Fitting a nanobody to a cullin surface

A phenylalanine sits on a helix of the target, its aromatic ring one turn from a pair of acidic side chains. The target is a Cullin N-terminal domain-containing protein from Rotaria sp. Silwood1, possibly just one domain of it, and the binder is a 113-residue nanobody.

Target sequence: MLDIYKEYFEAPFVQDSAKFYQREATTFINENPINEYLRWVAQCLVDEENRIKSYLHPSTLEPILKILDNVLIRDNLDRILDEAEFLFNNSRNQGEHVSIIHSPIIALRIRFCALMPKQINVARSVL

Starting nanobody: EVQLVESGGGVVQPGGSLRLSCVASRIIDDLGRMAWYRQTPGNQRDWLATINRGGSSYYADSVKGRFTVSRDNAKNTVYLQMNSLRPEDTALYYCRDSERDYWGQGTLVTVSS

Predicted starting complex, target first:
Amino acid sequence: MLDIYKEYFEAPFVQDSAKFYQREATTFINENPINEYLRWVAQCLVDEENRIKSYLHPSTLEPILKILDNVLIRDNLDRILDEAEFLFNNSRNQGEHVSIIHSPIIALRIRFCALMPKQINVARSVL
Amino acid sequence: EVQLVESGGGVVQPGGSLRLSCVASRIIDDLGRMAWYRQTPGNQRDWLATINRGGSSYYADSVKGRFTVSRDNAKNTVYLQMNSLRPEDTALYYCRDSERDYWGQGTLVTVSS
Repeated sequence: MLDIYKEYFEAPFVQDSAKFYQREATTFINENPINEYLRWVAQCLVDEENRIKSYLHPSTLEPILKILDNVLIRDNLDRILDEAEFLFNNSRNQGEHVSIIHSPIIALRIRFCALMPKQINVARSVL
Repeated sequence: EVQLVESGGGVVQPGGSLRLSCVASRIIDDLGRMAWYRQTPGNQRDWLATINRGGSSYYADSVKGRFTVSRDNAKNTVYLQMNSLRPEDTALYYCRDSERDYWGQGTLVTVSS
């Protein structure tokens, strides 16, 4: 039963999620300040974890979190680091605009993505 | 009181060039994260380019290689250099400060064939 779930539901679901988040991330990061983008990323991580724990098999959590890290953070890492560092140096935008960048969860995931190269095995559609 | 004012729009032949300017009011001490958009009648505004406070720039695929955004912080001005213009570039062009959500009134660019 788990092999059927993984092949016929989980694999297509993960692939479709990657496409969805690629489109959403591209639009969001182009049109919004980086602190708003990072807040959205943090919310996506929470929402997907809660959805999987509530409605899906636990095996789906790791592949989805890898997709979110890859699509939302790693694929945009240079831009995130450039715009986040600049935001820290802008005294006019202190306060609530910079609080998400100091979030331990987001900071840790950004650092982890910088140290761990992309690990691609979730977009398998063959065999 | 207007915070952002675009200028430099006009009529140009296909393949031509224009440079748009966006000047911030002196009430704005500095430029934020600045962006250019365009809009045709009946459609939503399309994002074209962004330049952050540090000078890094990002472009929509539709204008990459043809348009260049730049900033002059001493003059509180952002520029959009538009090259190799096409009839489909005809639109009302807007400047935006995305950190403060300020918009200009727009400047019309017409590329006549």

All structures and outcomes here are predictions, with no affinity measurements behind them. Numbering runs sequentially along each chain and follows no antibody scheme.

That ring is the target's Phe86, and its acidic neighbours are Asp82 and Glu83. At the start, binder Arg53 rests against Phe86, while Asn52, Ser56 and Tyr58, also in CDR2, hydrogen-bond to Asp82. A second target patch runs from Ile29 to Ile34, where a helix ends in a short loop. Its backbone forms hydrogen bonds with the binder's Arg33, Trp47, Thr50 and Arg96.

Problem: What does D30F+S98D, in CDR1 and CDR3, do to the starting design?

Solution: The predicted effect is negative, and the start is kept. Binder Asp30 only grazes target Asn90 and Arg92, as Ser98 does Glu31 and Pro33, yet the variant cannot be placed reliably. An acid near Glu31 may be repelled, but either edit could be responsible.

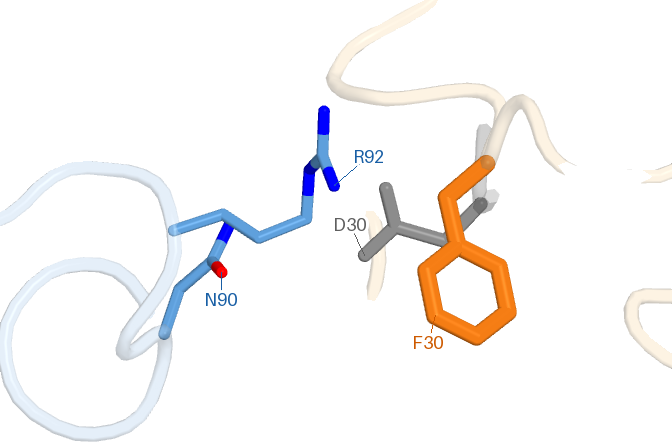
D30F overlaid on the earlier pose near target Asn90 and Arg92, with the old side chain gray, the new one orange and target residues blue. These views use one predicted model apiece and draw its polar contacts as dashes; some don't hold up in repeat predictions, and the text doesn't count them.

Problem: How does S98L fare alone?

Solution: Predicted binding is improved, making this the best design so far. Leucine lies against target Glu31, which serine hardly reaches, probably using the carbon stem of that side chain. The pose shifts: binder Arg33 trades target Pro33 for Ile34, loses its bond to Asn30 and moves away from the like-charged Arg79. Binder Glu99, however, ends up near the acidic target Glu83.

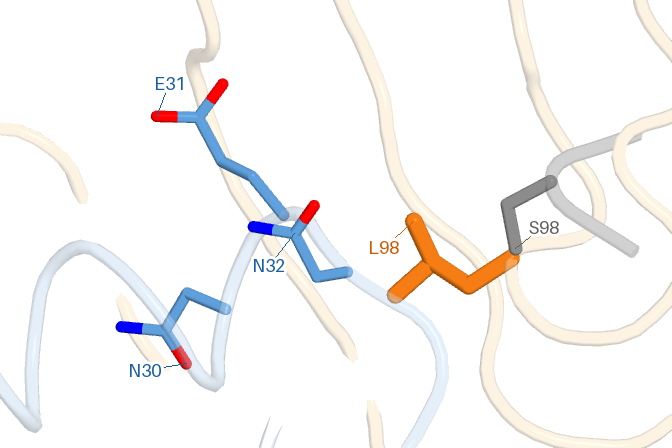
S98L beside target Asn30, Glu31 and Asn32.

Problem: What follows from R96S+L98Y, both in CDR3?

Solution: The variant ranks far lower and is dropped. It gives up binder Arg96's hydrogen bond to the target's Glu31 backbone and replaces the leucine beside it with a bulky ring. No dependable pose emerges, and the two effects cannot be separated.

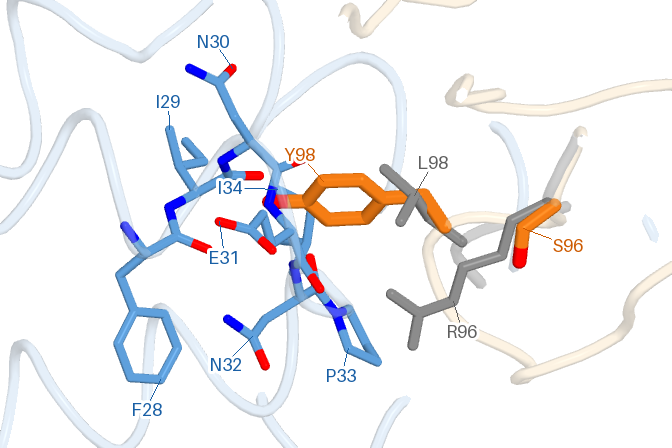
R96S+L98Y overlaid on the earlier pose, with target Phe28 through Ile34.

Problem: How does the design respond to Y58W+E99D, in CDR2 and CDR3?

Solution: The modelled interface deteriorates sharply, leaving no clear pose. Before the edits, binder Tyr58 leans on target Arg79, while Glu99 touches target Pro33 and Glu83 and hydrogen-bonds to the Ile34 backbone. Aspartate may keep the awkward charge while falling short of that bond, or tryptophan may be too large.

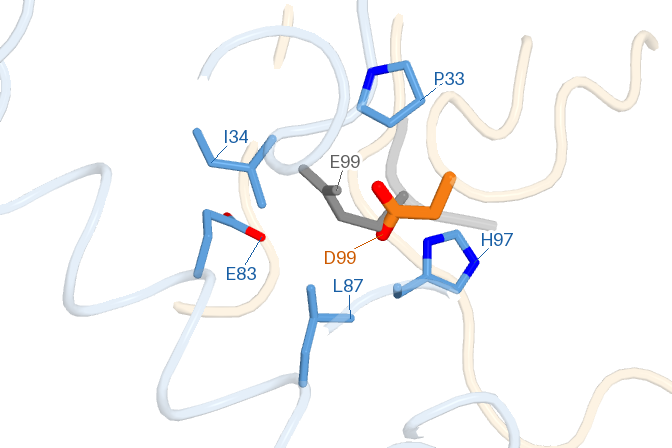
E99D among target Pro33, Ile34, Glu83, Leu87 and His97.

Problem: Does R100N, which removes a CDR3 charge, matter?

Solution: It is predicted to be harmless, but is not adopted. Binder Arg100 only brushes target Phe86, and asparagine makes no lasting contact, so little seems to be at stake.

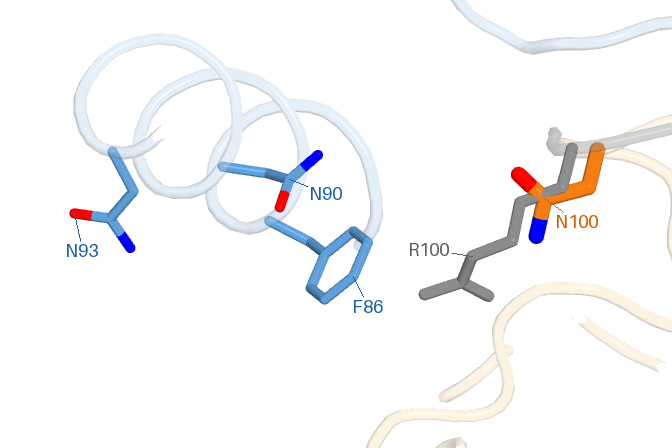
R100N near target Phe86, Asn90 and Asn93.

Problem: What about L98F+R100S in the same loop?

Solution: Predicted binding is greatly reduced, and the pose becomes uncertain. Since the binder can spare Arg100's light touch on target Phe86, suspicion falls on the rigid ring replacing leucine beside target Glu31. Neither edit is tested alone, though.

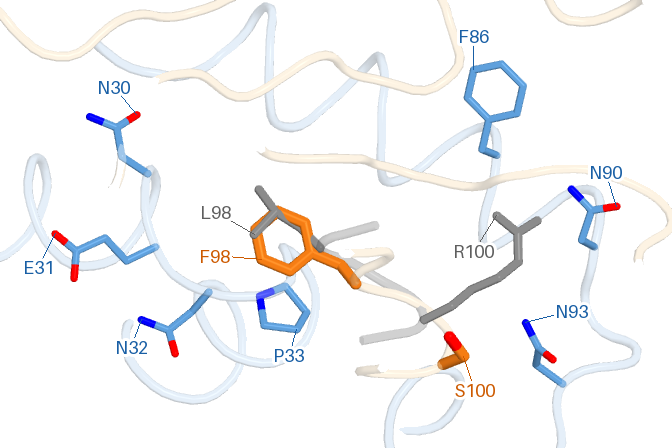
L98F+R100S with target Asn30 through Pro33, Phe86, Asn90 and Asn93.

Problem: What happens when R33Y+E99L replaces charges in CDR1 and CDR3?

Solution: The predicted effect is strongly negative, with no trustworthy pose. Binder Arg33 hydrogen-bonds to the target backbone at Ile29 and Asn32, and Glu99 does so at Ile34. Tyrosine cannot copy arginine's fan of hydrogen-bond donors, and leucine's side chain has no polar group, so lost backbone bonds are a plausible cause.

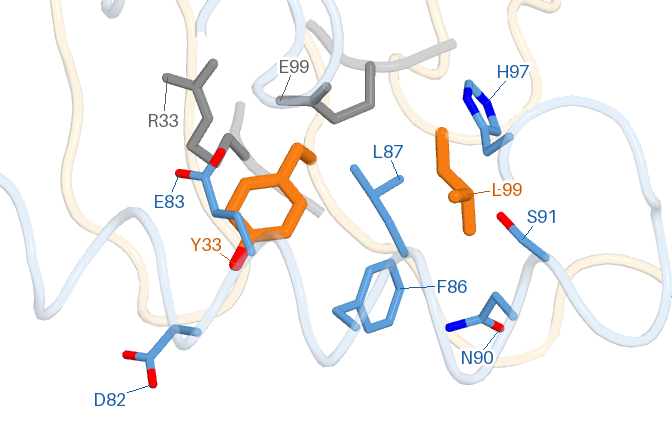
R33Y+E99L with target residues including Asp82, Glu83, Phe86 and Leu87.

Problem: What does trimming a CDR3 side chain with L98A do?

Solution: It is predicted to be very harmful, so Leu98 stays. Alanine probably cannot reach target Glu31 as leucine does, and no settled pose is found. Size is only part of the story, since the starting design holds a pose with a small serine here.

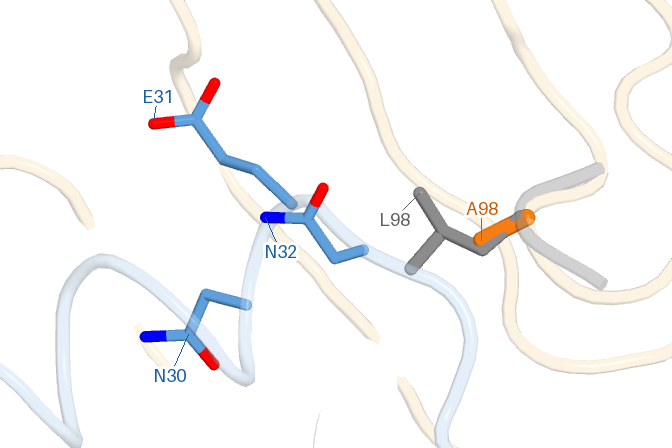
L98A overlaid on the earlier pose, beside target Asn30, Glu31 and Asn32.

Problem: Where does R53V+R100E, in CDR2 and CDR3, rank?

Solution: It ranks much lower and has no reliable pose. Both binder arginines meet target Phe86, Arg53 firmly and Arg100 faintly. Removing both and adding an acid may suit the nearby Asp82 and Glu83 poorly, and valine may also be too short to cover the ring.

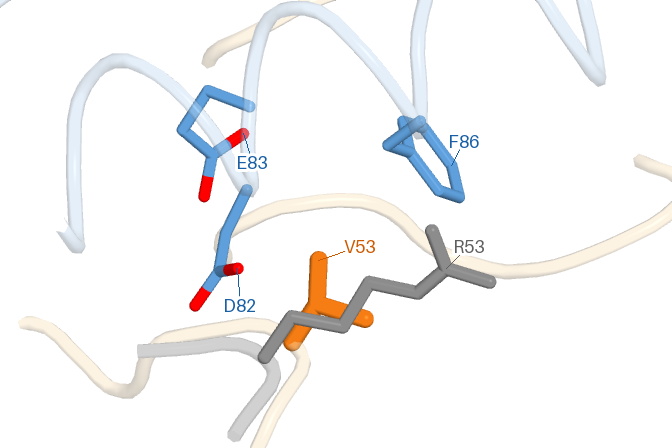
R53V facing target Asp82, Glu83 and Phe86.

Problem: What comes of D30S+E99S, which turns acids in CDR1 and CDR3 into serines?

Solution: The modelled interface improves, and both edits join S98L in the best design so far. Binder position 30 exchanges contact with target Phe86 for a hydrogen bond to Asn90. Ser99 gives up glutamate's bond to target Ile34, but hydrogen-bonds to Glu83 and lies against Phe86. As the pose shifts, binder Arg33 regains a salt bridge with Glu83, and framework Tyr37 bonds to the target's Glu31 backbone. Relief of charge repulsion is a likely contributor, although the credit belongs to the pair.

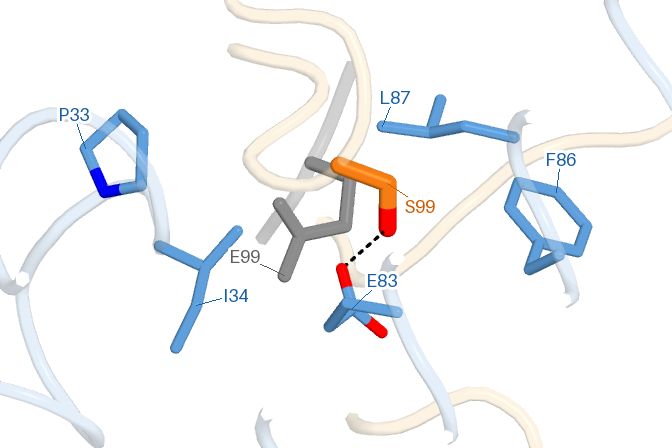
E99S among target Pro33, Ile34, Glu83, Phe86 and Leu87.

Problem: What is the effect of Y58F, which removes a CDR2 hydroxyl?

Solution: Predicted binding is essentially unchanged, and tyrosine is kept. In the current pose binder Tyr58 sits against target Asn30, which phenylalanine only skims. That contact appears to contribute little.

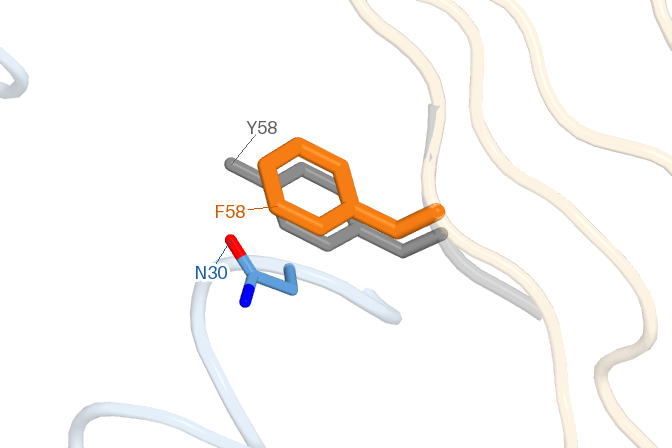
Y58F beside target Asn30.

Problem: What does G54R, a new positive charge in CDR2, bring?

Solution: The predicted effect is neutral, so the edit is set aside. Binder Gly54 has no stable contact, whereas arginine forms a salt bridge with target Asp82. Exposed ion pairs often gain little over interacting with water, which may apply here.

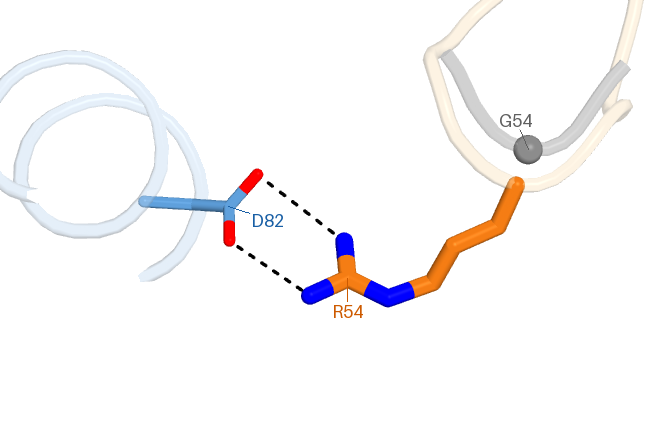
G54R beside target Asp82.

Problem: And R53I, next door?

Solution: It ranks about level and is not kept. Binder Arg53 now has salt bridges with target Asp82 and Glu83 as well as touching Phe86, and isoleucine nestles against the same residues without a charge. Binder Leu98 gains a backbone-to-backbone hydrogen bond with target Ile34, and Tyr58 meets target Arg79. These gains may offset the lost bridges.

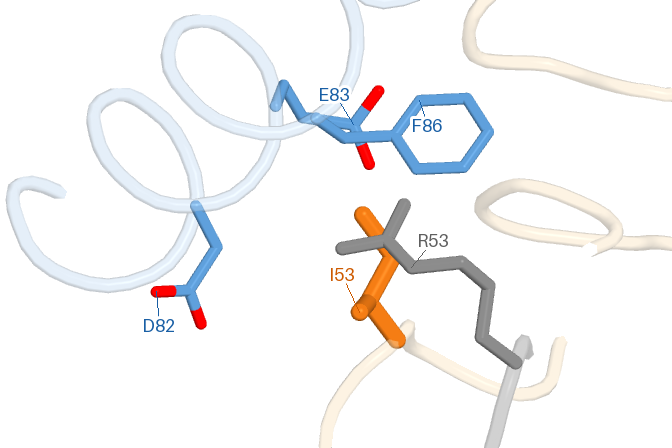
R53I facing target Asp82, Glu83 and Phe86.

Problem: How does T50V, swapping a CDR2 hydroxyl for a methyl, turn out?

Solution: Predicted binding is sharply reduced. Binder Thr50 hydrogen-bonds to the backbone of target Asn30, while the similarly shaped valine can only press against that residue. This probably leaves a polar backbone group covered and without a partner. Salt bridges from binder Arg53 to target Glu83 and from binder Arg96 to target Glu36 also vanish, and a regained bond from Arg96 to the target's Glu31 backbone does not compensate.

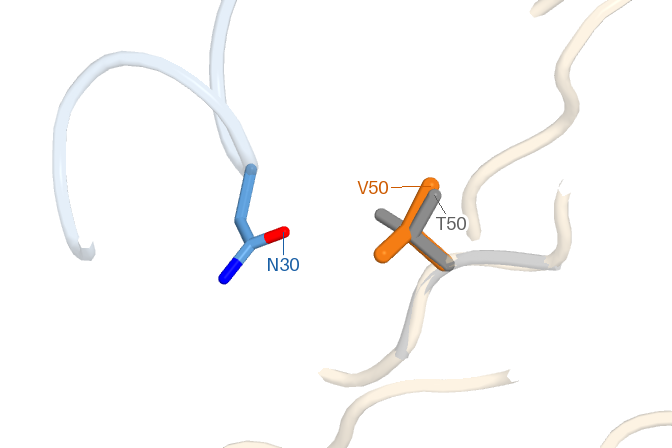
T50V beside target Asn30, with the old binder overlaid on the new pose.

Problem: Does N52T, also in CDR2, change anything?

Solution: It is predicted to be harmless, with no gain to carry forward. Binder Asn52 makes only glancing contact with target Arg79, and threonine has no consistent partner, suggesting a minor position.

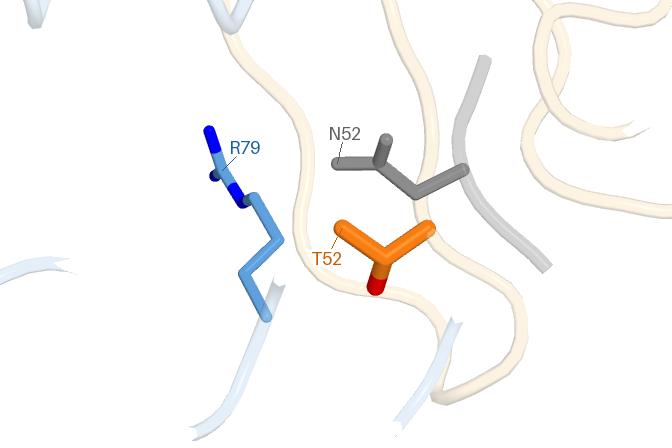
N52T near target Arg79.

Problem: What does R33V, in CDR1, do on its own?

Solution: The modelled interface deteriorates severely, and no convincing pose remains. Binder Arg33 links the two target patches, bonding to the Ile29 and Asn32 backbone while pairing with Glu83. A short, nonpolar valine can do neither, and this single edit points to the arginine as an anchor.

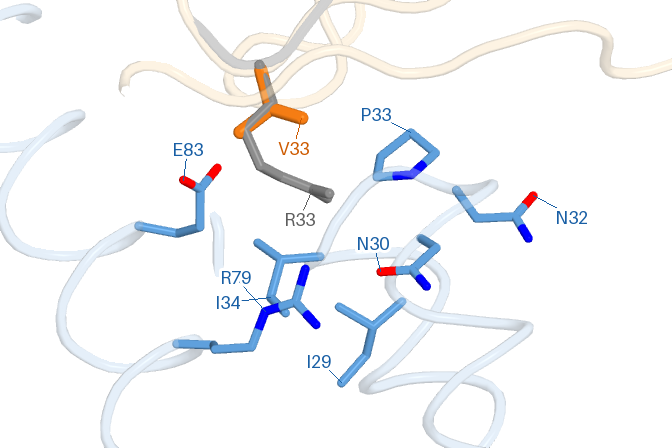
R33V overlaid on the earlier pose, with target residues including Ile29, Asn32, Arg79 and Glu83.

Problem: How does the CDR2 pair R53I+S56K compare with the best design so far?

Solution: Predicted binding is about unchanged, and the pair is left behind. Binder Ile53 touches target Glu83 and Phe86, giving up arginine's salt bridges, and Leu98 again bonds to the target's Ile34 backbone. Neither serine nor lysine at position 56 holds on to the target, so the added charge seems to find no partner.

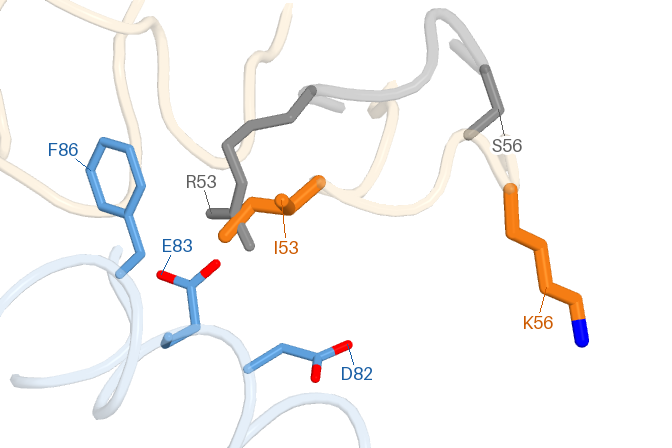
R53I+S56K with target Asp82, Glu83 and Phe86.

Problem: How does the CDR2 pair R53I+G54R compare?

Solution: It is predicted to be helpful and is adopted, although each edit alone is neutral. Binder Ile53 covers target Asp82, Glu83 and Phe86, while Arg54 lies along Asp82 and supplies the salt bridge that Arg53 no longer makes there. Binder Ser30 now touches Phe86, Leu98 gains its backbone bond to target Ile34, and Arg33 is no longer close to target Arg79. The likely explanation is a division of labour, with isoleucine providing fit and its neighbour providing charge.

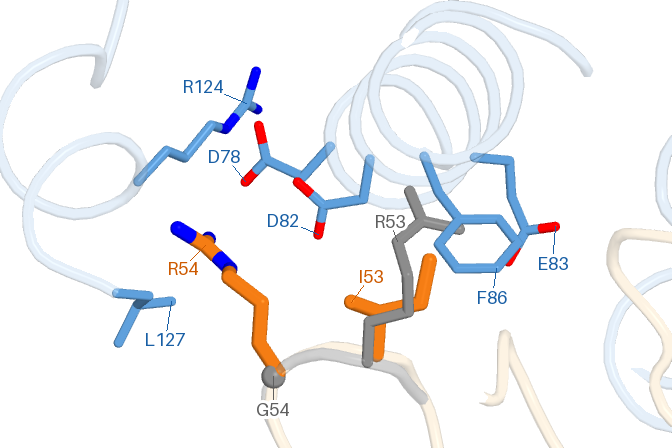
R53I+G54R with target residues including Asp82, Glu83 and Phe86, the old binder overlaid on the new pose.

The best design overall carries D30S+R53I+G54R+S98L+E99S. It ranks far higher than the start, though confidence in its predicted interface is only moderate.

Final nanobody: EVQLVESGGGVVQPGGSLRLSCVASRIIDSLGRMAWYRQTPGNQRDWLATINIRGSSYYADSVKGRFTVSRDNAKNTVYLQMNSLRPEDTALYYCRDLSRDYWGQGTLVTVSS

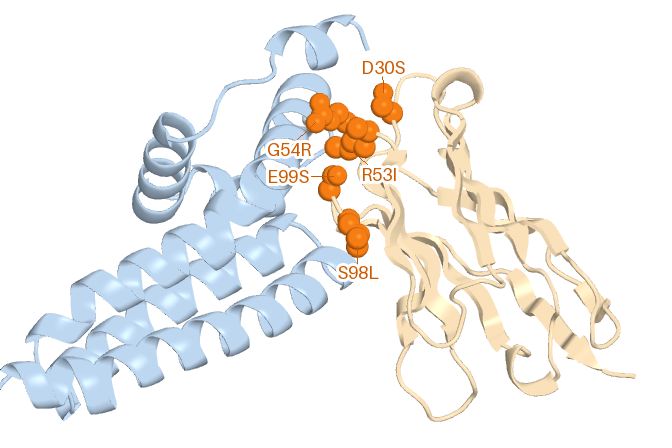
The whole final complex, with the target pale blue, the binder pale orange and side chains that differ from the start as orange spheres.

The predictions favor a binder that offers hydrogen bonds to the target backbone from Ile29 to Ile34. Binder Arg33 and Thr50 are the clearest cases: the first appears to need its long, charged side chain, which also reaches target Glu83, and the second its hydroxyl. Framework Tyr37 and Trp47 bond to the same stretch but are untested. Leucine is the best residue tried at binder position 98, where it finally rests on target Asn32 and Pro33.

Along the helix bearing target Asp82, Glu83 and Phe86, the predictions favor small, neutral hydrogen-bonding residues at binder positions 30 and 99, taken together, and a hydrophobic Ile53 paired with a positive Arg54. Binder positions 52, 58 and 100 tolerate the single edits tried. The things to avoid are nonpolar replacements at 33 or 50 and alanine at 98. On the weaker evidence of paired edits, the predictions also disfavor aromatic rings at 98 and acids facing this already acidic surface.